# Side-chain substitutions at a nanobody interface with a helical target

The target was a nucleotide modification associated domain-containing protein, and the sequence used may represent one domain of it. The site lay on helices that presented a mixture of aliphatic, aromatic and charged side chains to a 122-residue nanobody.

Target sequence: MMSWIGKEYRNINFEESPINEFEQAVKEVCNELADMIIRKNRDYGDSFRKVYEEYGDLSLIIRLMDKLERLKNLQNKENLVKDESKEDTIRDMAGYAILTLALKKVTG

Starting nanobody sequence: EVQLQASGGGFVQPGGSLRLSCAASGATISTAVIGWFRQAPGKEREFVSAIYGRYENFHYYADSVKGRFTISRDNSKNTVYLQMNSLRAEDTATYYCAWLRLLDGFGGYQYWGQGTQVTVSS

Folding the sequences together gives this model.
């Protein structure tokens, strides 16, 4: 019996291309982002939607501009805190975009 | 604690002008998002204009007011202005200003001021 029942029956890909690995990573990041976005949106009481209903795309633009400015400022610093801050900033920017697309999808 | 007071409304004939003021207390507007909204009787509140103090020349207008309304600010008076020119009957509404506070992450909420009435009628 294979250890850890329910374990991997992964396809063994002896020559899997970098493109296939990249596509899998994209899916994994999207799943992780979905969990993060839903959790954070709940933490703020769905206020992203409420603000978007009043300001539309303008609120998205403002949030993205603030994050872009932060990312620019981080480019001139070198340390582990900088690298983690860059990833968190990128995740928030992706979250804004995904949340906006989701809101447009449910409102038609 | 944050308070916004909209003022400067009044009665004006079509084609006329008014200047609305949004004075803030309890917070500074120099880096704030301040928006103007309006609501006519029996209609939903609608966006008019916004200014974002963090970036120079960051002003936005609803299509219905572009070219006629100008938003500006005076940081020394902690006040945002809405200059309304070429007024039309359809501009008749109660005008409100709001301070949009965008929190780090996904949060945000608005502080609303008292409204000021604008009536455009011949």
């Amino acid at each position: 019996m294979m250890s850890w029942i329910g374990k991997e029956y992964r396809n063994i890909n002896f020559e899997e291309s970098p493109i296939n690995e990249f596509e899998q990573a994209v899916k994994e990041v999207c799943n992780e982002l979905a969990d993060m976005i839903i959790r954070k949106n709940r933490d703020y009481g769905d206020s992203f939607r409420k603000v978007y209903e009043e300001y539309g795309d303008l609120s998205l633009i403002i949030r993205l501009m603030d994050k872009l400015e932060r990312l620019k400022n981080l480019q001139n610093k070198e340390n582990l805190v900088k690298d983690e801050s860059k990833e968190d900033t990128i995740r928030d920017m992706a979250g804004y975009a995904i949340l906006t697309l989701a809101l447009k999808k449910v409102t038609g | 604690e944050v308070q916004l007071q909209a003022s400067g409304g009044g009665f004006v004939q079509p084609g006329g002008s008014l200047r609305l003021s949004c004075a803030a207390s309890g917070a500074t507007i120099s880096t704030a998002v301040i928006g103007w909204f309006r609501q006519a009787p029996g209609k939903e509140r609608e966006f008019v204009s916004a200014i974002y103090g963090r970036y120079e020349n960051f002003h936005y207008y609803a299509d219905s007011v572009k070219g006629r309304f100008t938003i500006s600010r005076d940081n020394s008076k902690n006040t945002v202005y809405l200059q309304m020119n070429s007024l039309r009957a359809e501009d008749t509404a109660t005008y409100y200003c709001a301070w949009l506070r965008l929190l780090d992450g996904f949060g945000g909420y608005q502080y609303w001021g008292q409204g000021t009435q604008v009536t455009v009628s011949s």

All structures and binding effects described here were predicted by computation, and none is an experimental finding. Each step modified the best design so far, called the parent. Substitutions always refer to the binder, and numbering is sequential along each chain.

## The end of CDR3

Step 1 tested Gly107Lys, and the predicted verdict was a large loss. Binder Gly107 had formed a backbone hydrogen bond to target Arg63, whereas the variant could not be placed reliably on the target. The loop may have lacked room for lysine or needed the backbone freedom of glycine, and the starting design remained the parent.

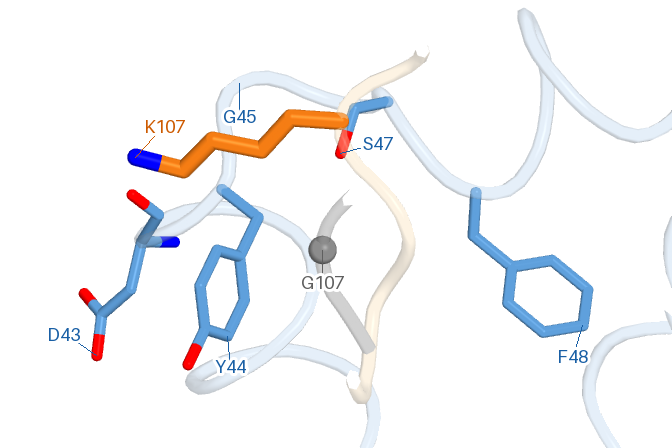
Gly107Lys laid onto the parent's pose, with the old residue gray, the new one orange and target residues including Tyr44, Ser47 and Phe48 blue. Each close-up shows one of several predicted models, with close polar atoms joined by dashes; the description keeps to bonds found in a majority of the models.

Step 2 evaluated Tyr109Glu, which was predicted to bind more strongly than the parent and was carried forward. The tyrosine had only grazed target Val51, and the glutamate had no consistent partner. Elsewhere, binder Val33 gained packing against target Tyr55 and binder Phe106 against target Phe48, while binder Gln110 shifted from target Tyr55 to Val51. Any benefit was therefore probably indirect.

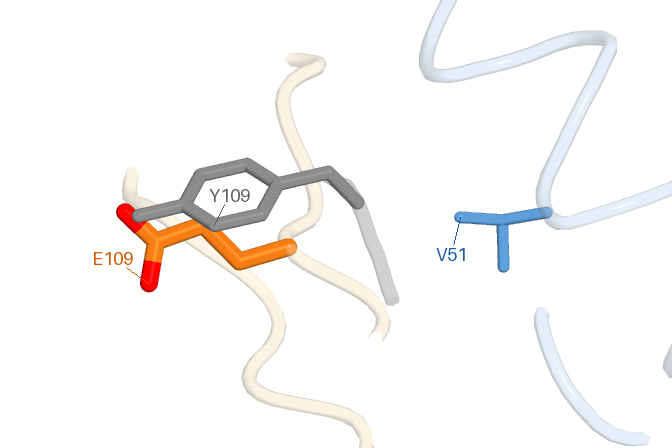
Tyr109Glu beside target Val51.

## The aromatic residues of CDR2

With Tyr55Phe in place at step 3, predicted binding stayed about level, and the parent was kept. The binder's tyrosine had hydrogen-bonded to target Asp66 and the backbone of Met65 and Asp66. Phenylalanine lost these bonds but still lay against target Met65 and also reached Glu69, suggesting that the hydroxyl offered little net advantage.

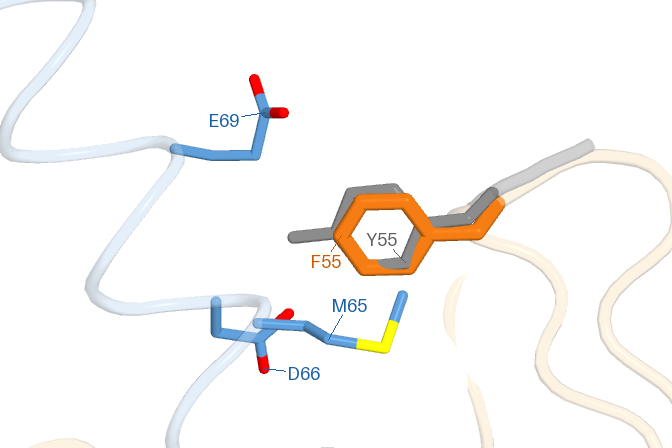
Tyr55Phe with target Met65, Asp66 and Glu69.

At step 4, Phe58Leu had no clear effect on computed affinity and was not retained. The ring had covered target Leu58, Ile61, Ile62 and Met65, of which the new leucine reached only Leu58. Neighboring contacts also changed, with binder Ala50 replacing Phe47 against target Tyr55. A smaller hydrophobic side chain apparently sufficed on this nonpolar patch.

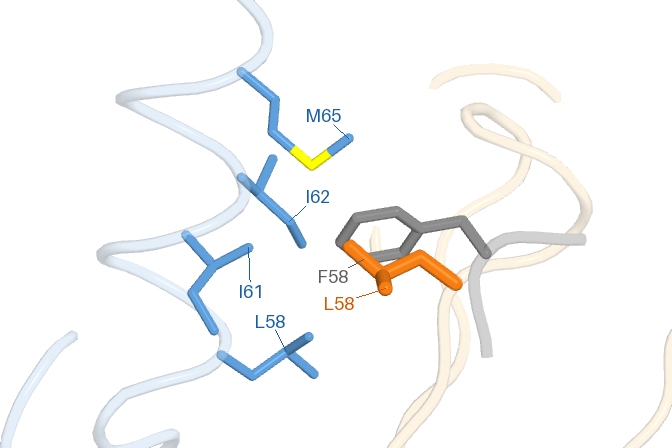
Phe58Leu with target Leu58, Ile61, Ile62 and Met65.

The Tyr52Ala form of the binder, in step 5, was predicted to grip the target less tightly and was set aside. Tyrosine had rested against target Ile62 and Asp66 and hydrogen-bonded to the latter, while alanine scarcely reached Ile62. New backbone hydrogen bonds from binder Arg54 and Tyr55 to target Glu69 seemingly did not compensate for losing a side chain suited to both a nonpolar and an acidic neighbor.

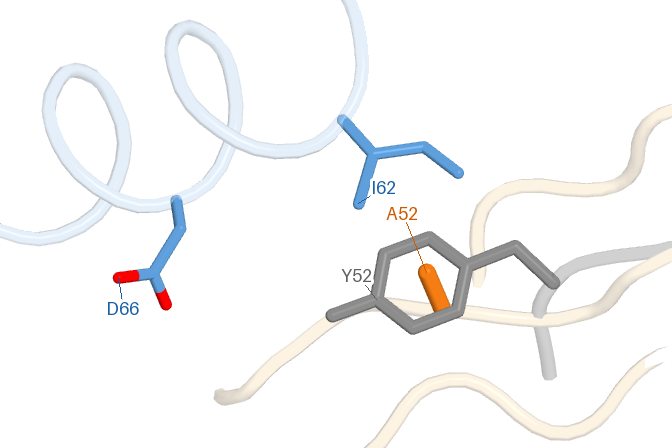
Tyr52Ala with target Ile62 and Asp66.

## CDR1, alone and with CDR3

Step 6 examined Val33Ala, for which the computed verdict was a large loss. Valine had bridged target Tyr55 and Ile62, but alanine kept only Ile62, and binder Tyr52 lost its hydrogen bond and packing with target Asp66. The branched side chain may have both filled a hydrophobic space and supported CDR2.

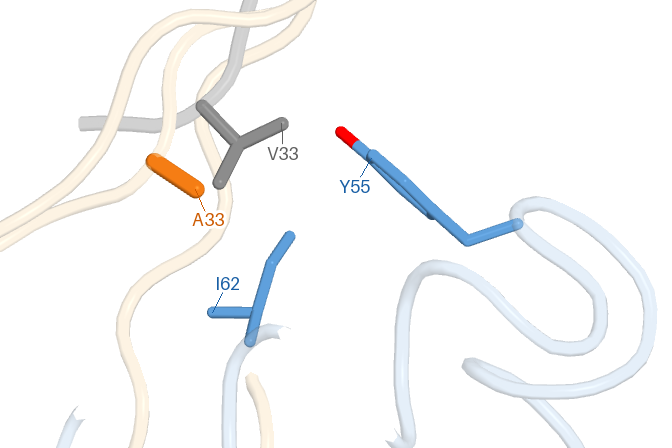
Val33Ala with target Tyr55 and Ile62.

Val33Gly, evaluated in step 7, was predicted to bind far more weakly than the parent. Glycine left target Tyr55 and made only glancing contact with Ile62. This agreed with a need for nonpolar bulk here, although added loop flexibility could also have contributed.

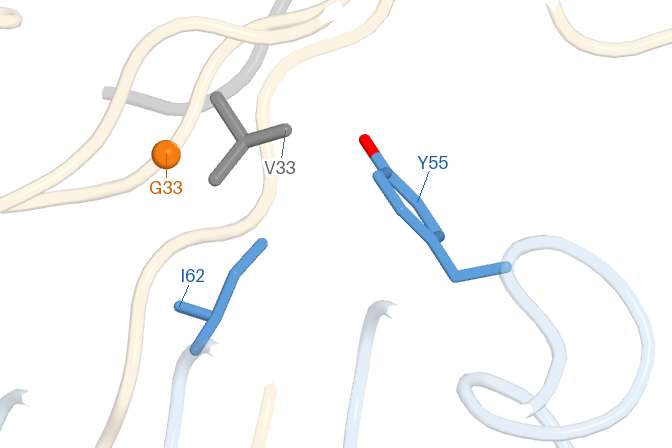
Val33Gly with target Tyr55 and Ile62.

With Val33Tyr/Gly107Ala in place at step 8, modelled binding fell sharply. No dependable arrangement of the complex emerged, so the fate of the valine's packing and the glycine's hydrogen bond could not be followed. Both substitutions added bulk, and either could have caused crowding. The parent kept Val33 and Gly107.

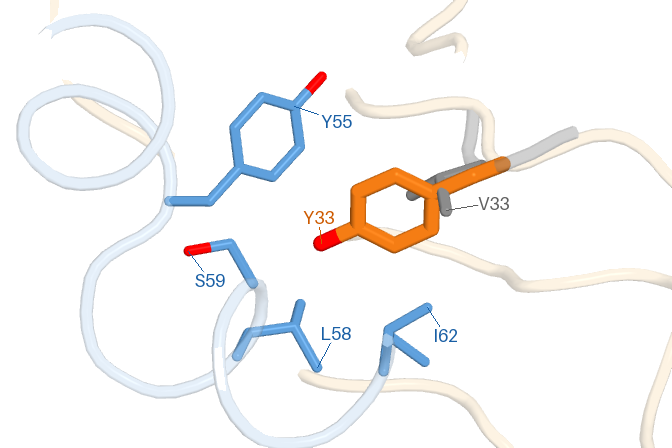
Val33Tyr with target Tyr55, Leu58, Ser59 and Ile62.

## The body of CDR3

At step 9, Phe106Glu/Gly108Ser was predicted to be unfavorable and was dropped. Binder Phe106 had sat among target Ile37, Lys40, Tyr44, Phe48, Gly95, Tyr96 and Leu99. Glutamate kept only Lys40, Tyr44 and Leu99 of these, although it added hydrogen bonds with target Asn41 and Arg63, and the serine bonded to target Ser47. Placing a charge in a largely hydrophobic pocket was a plausible cost, but the two substitutions were not separated.

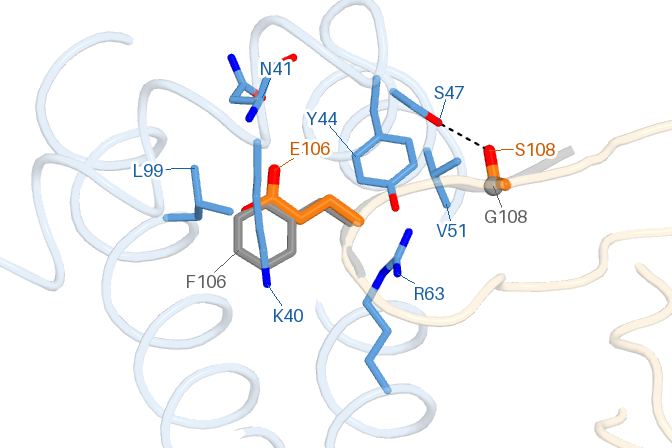
Phe106Glu/Gly108Ser with target Lys40, Asn41, Tyr44, Ser47, Arg63 and Leu99.

Step 10 tested Gly105Asp, and the predicted verdict was neutral, leaving the parent unchanged. Aspartate preserved the glycine's backbone hydrogen bond to target Tyr96 and added a salt bridge with Lys40 and hydrogen bonds with Tyr44 and Arg63. It also lay near target Asp92, so repulsion and the cost of shedding water may have offset these gains.

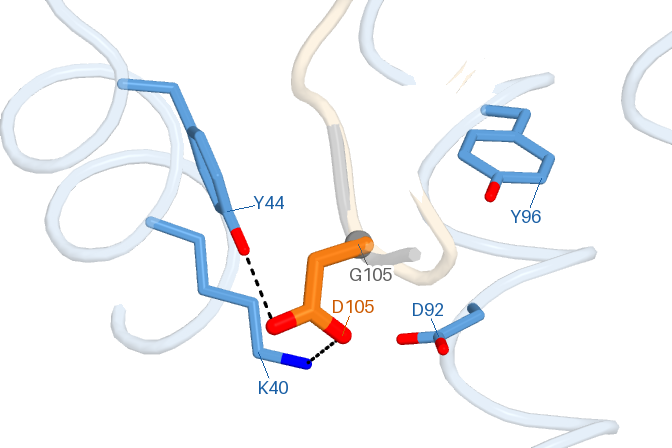
Gly105Asp with target Lys40, Tyr44, Asp92 and Tyr96.

Step 11 evaluated Leu100Asn, which was predicted to bind more weakly than the parent and was discarded. Leucine had lain against target Val51 and Tyr55. Asparagine stayed on that tyrosine and hydrogen-bonded to it but lost the valine, suggesting that an amide was a poor exchange for hydrocarbon on this surface.

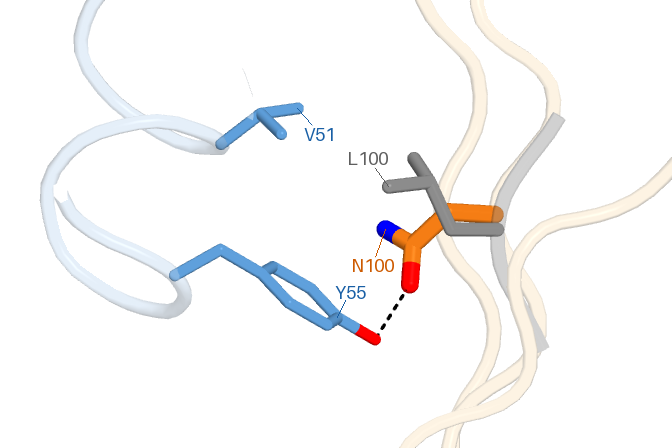
Leu100Asn with target Val51 and Tyr55.

With Phe106Tyr in place at step 12, computed binding was essentially unchanged, and phenylalanine was kept. Tyrosine occupied nearly the same pocket, trading contact with target Gly95 for Asn41. The pocket appeared to accept a hydroxyl on the ring without rewarding it.

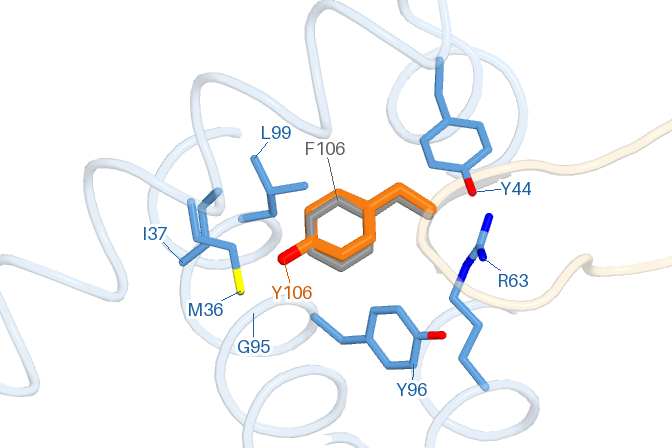
Phe106Tyr with target residues including Ile37, Tyr44, Gly95, Tyr96 and Leu99.

At step 13, Arg101Glu/Gly108Ala had no appreciable effect on predicted binding and was not adopted. Neither arginine nor glutamate at binder position 101 engaged the target consistently, and alanine, like glycine, only skimmed target Ser47, Val51 and Arg63. Binder Gly105 and Phe106 gained backbone hydrogen bonds, but packing against target Phe48, Val51 and Glu54 was reduced, so small effects may have cancelled.

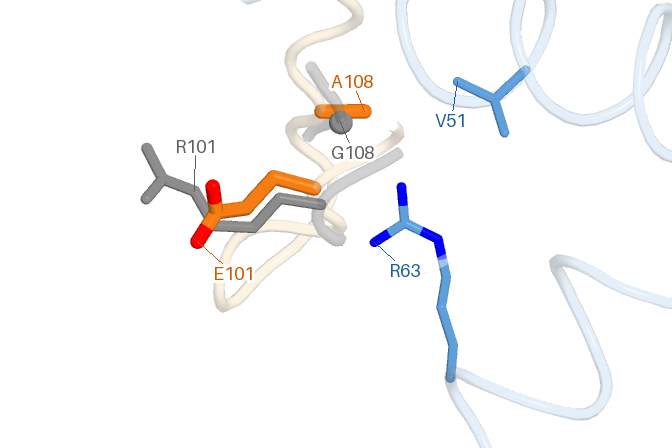
Arg101Glu/Gly108Ala with target Val51 and Arg63.

## Across CDR2 and CDR3

The Tyr55Met/Phe58Ala form, in step 14, was predicted to hold the target less tightly and was set aside. Methionine still touched target Met65 but lacked the tyrosine's hydrogen bonds, and alanine gave up the whole patch of target Leu58, Ile61, Ile62 and Met65. Each position had tolerated a conservative change, so this pair may have removed too much packing surface, though neither share was isolated.

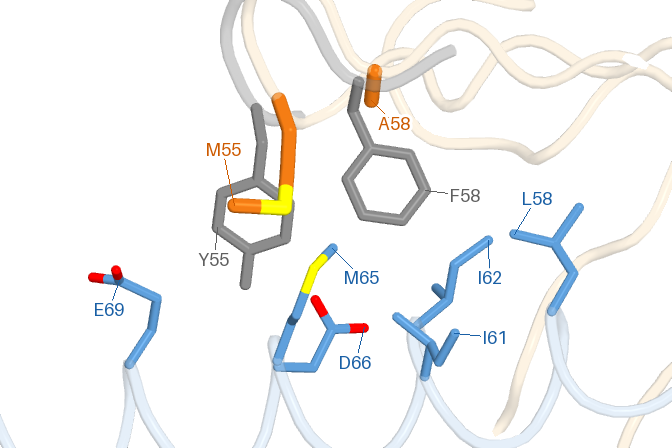
Tyr55Met/Phe58Ala with target Leu58, Ile61, Ile62, Met65, Asp66 and Glu69.

Step 15 tested Phe58Leu/Gly108Ala. The predicted verdict was a gain, and both substitutions joined Tyr109Glu in the parent. Leucine again touched only target Leu58, and alanine remained at the fringe of target Ser47, Val51 and Arg63. Binder Ala50 gained packing against target Tyr55, and binder Gly105 a backbone hydrogen bond to target Arg63, while some packing elsewhere was lost.

Phe58Leu alone had been neutral, as had Gly108Ala alongside Arg101Glu, so the benefit could be assigned only to the combination. Alanine may have steadied CDR3 by restricting its backbone, but the contacts gave no clear explanation.

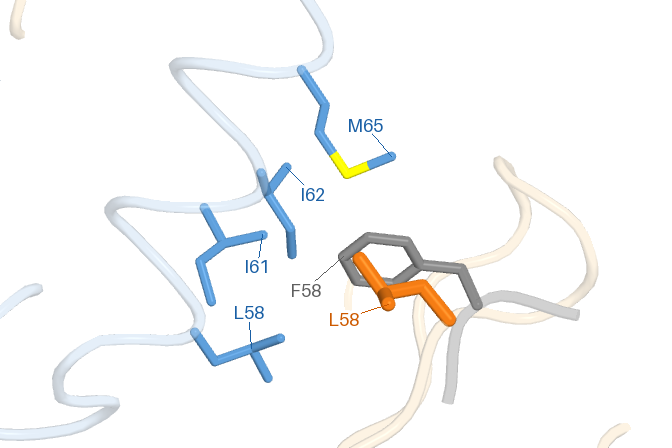
The Phe58Leu substitution of the pair, with target Leu58, Ile61, Ile62 and Met65.

Gly105Ser, evaluated in step 16, was predicted to bind about as strongly as the parent and was not retained. Serine kept the backbone hydrogen bonds to target Arg63 and Tyr96, bonded to Lys40 and rested against Tyr44. As with aspartate, extra polar contacts brought no evident benefit, perhaps because they merely replaced interactions with water.

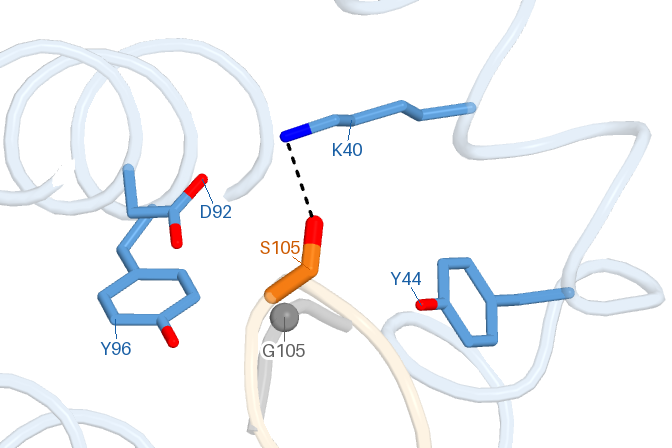
Gly105Ser with target Lys40, Tyr44, Asp92 and Tyr96.

With Tyr52Trp/Gln110Phe in place at step 17, predicted binding fell steeply. Tryptophan spread over target Ile62, Met65 and Asp66 without the former hydrogen bond to Asp66, and binder Tyr55 lost its bonds to the target backbone. Phenylalanine lay against target Glu54 and Tyr55, to which glutamine had hydrogen-bonded. Both positions had thus exchanged polar bonds for bulk, and either or both could have been responsible.

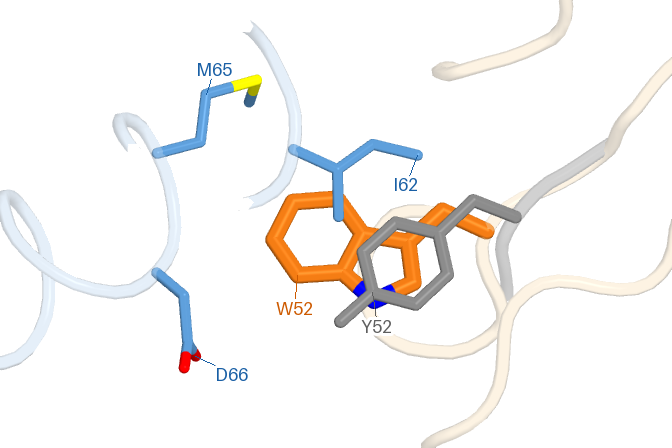
Tyr52Trp with target Ile62, Met65 and Asp66.

At step 18, Tyr52Met/Asp104Ser was computed to be strongly unfavorable. Methionine kept contact with target Ile62 but lost the hydrogen bond to Asp66. Serine lost the aspartate's salt bridge with target Lys67 and its backbone hydrogen bond to Tyr44. Removing a negative charge near target Asp92 apparently did not make up for these losses, whose individual weights remained unknown.

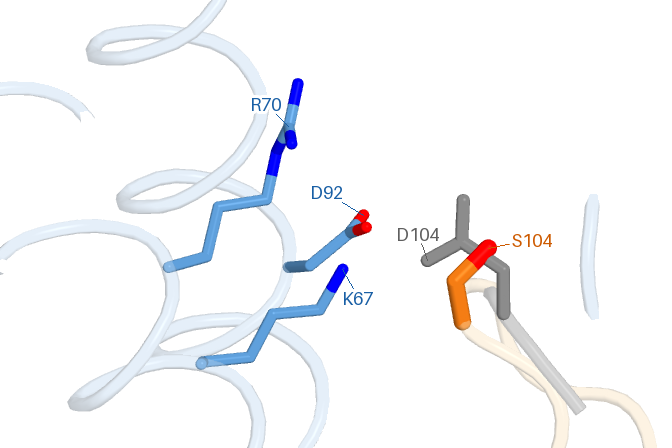
Asp104Ser with target Lys67, Arg70 and Asp92.

## The whole interface

The best design carried Phe58Leu/Gly108Ala/Tyr109Glu. It was predicted to bind far better than the starting nanobody, with moderate confidence in the modelled interface.

Final nanobody sequence: EVQLQASGGGFVQPGGSLRLSCAASGATISTAVIGWFRQAPGKEREFVSAIYGRYENLHYYADSVKGRFTISRDNSKNTVYLQMNSLRAEDTATYYCAWLRLLDGFGAEQYWGQGTQVTVSS

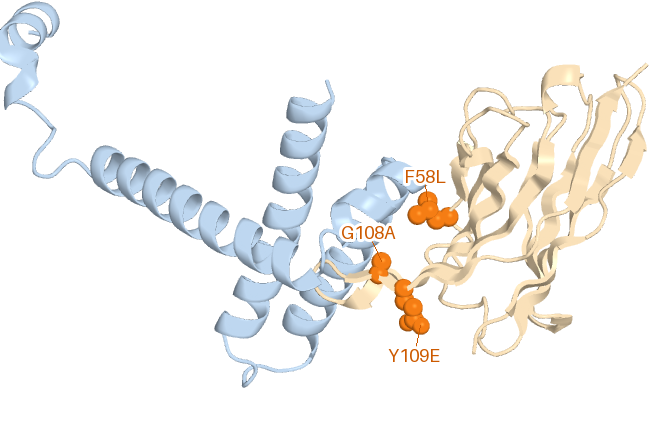
The final complex, with the target pale blue, the binder pale orange and the side chains of Phe58Leu/Gly108Ala/Tyr109Glu as orange spheres.

The predictions favored a binder that covered the nonpolar faces of the target helices with closely fitted side chains. These were valine at binder position 33 near target Tyr55, leucine at 100 against target Val51 and Tyr55, and phenylalanine or tyrosine at 106 in the pocket lined by target Ile37, Tyr44, Tyr96 and Leu99. In CDR2, they favored tyrosine at 52, able both to pack against target Ile62 and to bond to Asp66, together with an aromatic residue at 55 and leucine or phenylalanine at 58.

The favored design also kept salt bridges from binder Arg45, Arg54 and Asp104 to target Glu54, Asp66 and Lys67, respectively, although none was tested in isolation. Along CDR3, the predictions preferred glycine at 107, glutamate over tyrosine at 109, and alanine at 108 when paired with binder Leu58, while position 105 accepted glycine, serine or aspartate about equally.

They argued against shrinking binder positions 33 or 52 and against lysine at 107. Less conclusively, because the substitutions came in pairs, they disfavored a charge at 106, alanine at 58 and the loss of polar bonds at 104 or 110. Trading hydrophobic packing for new hydrogen bonds was not rewarded in the predictions.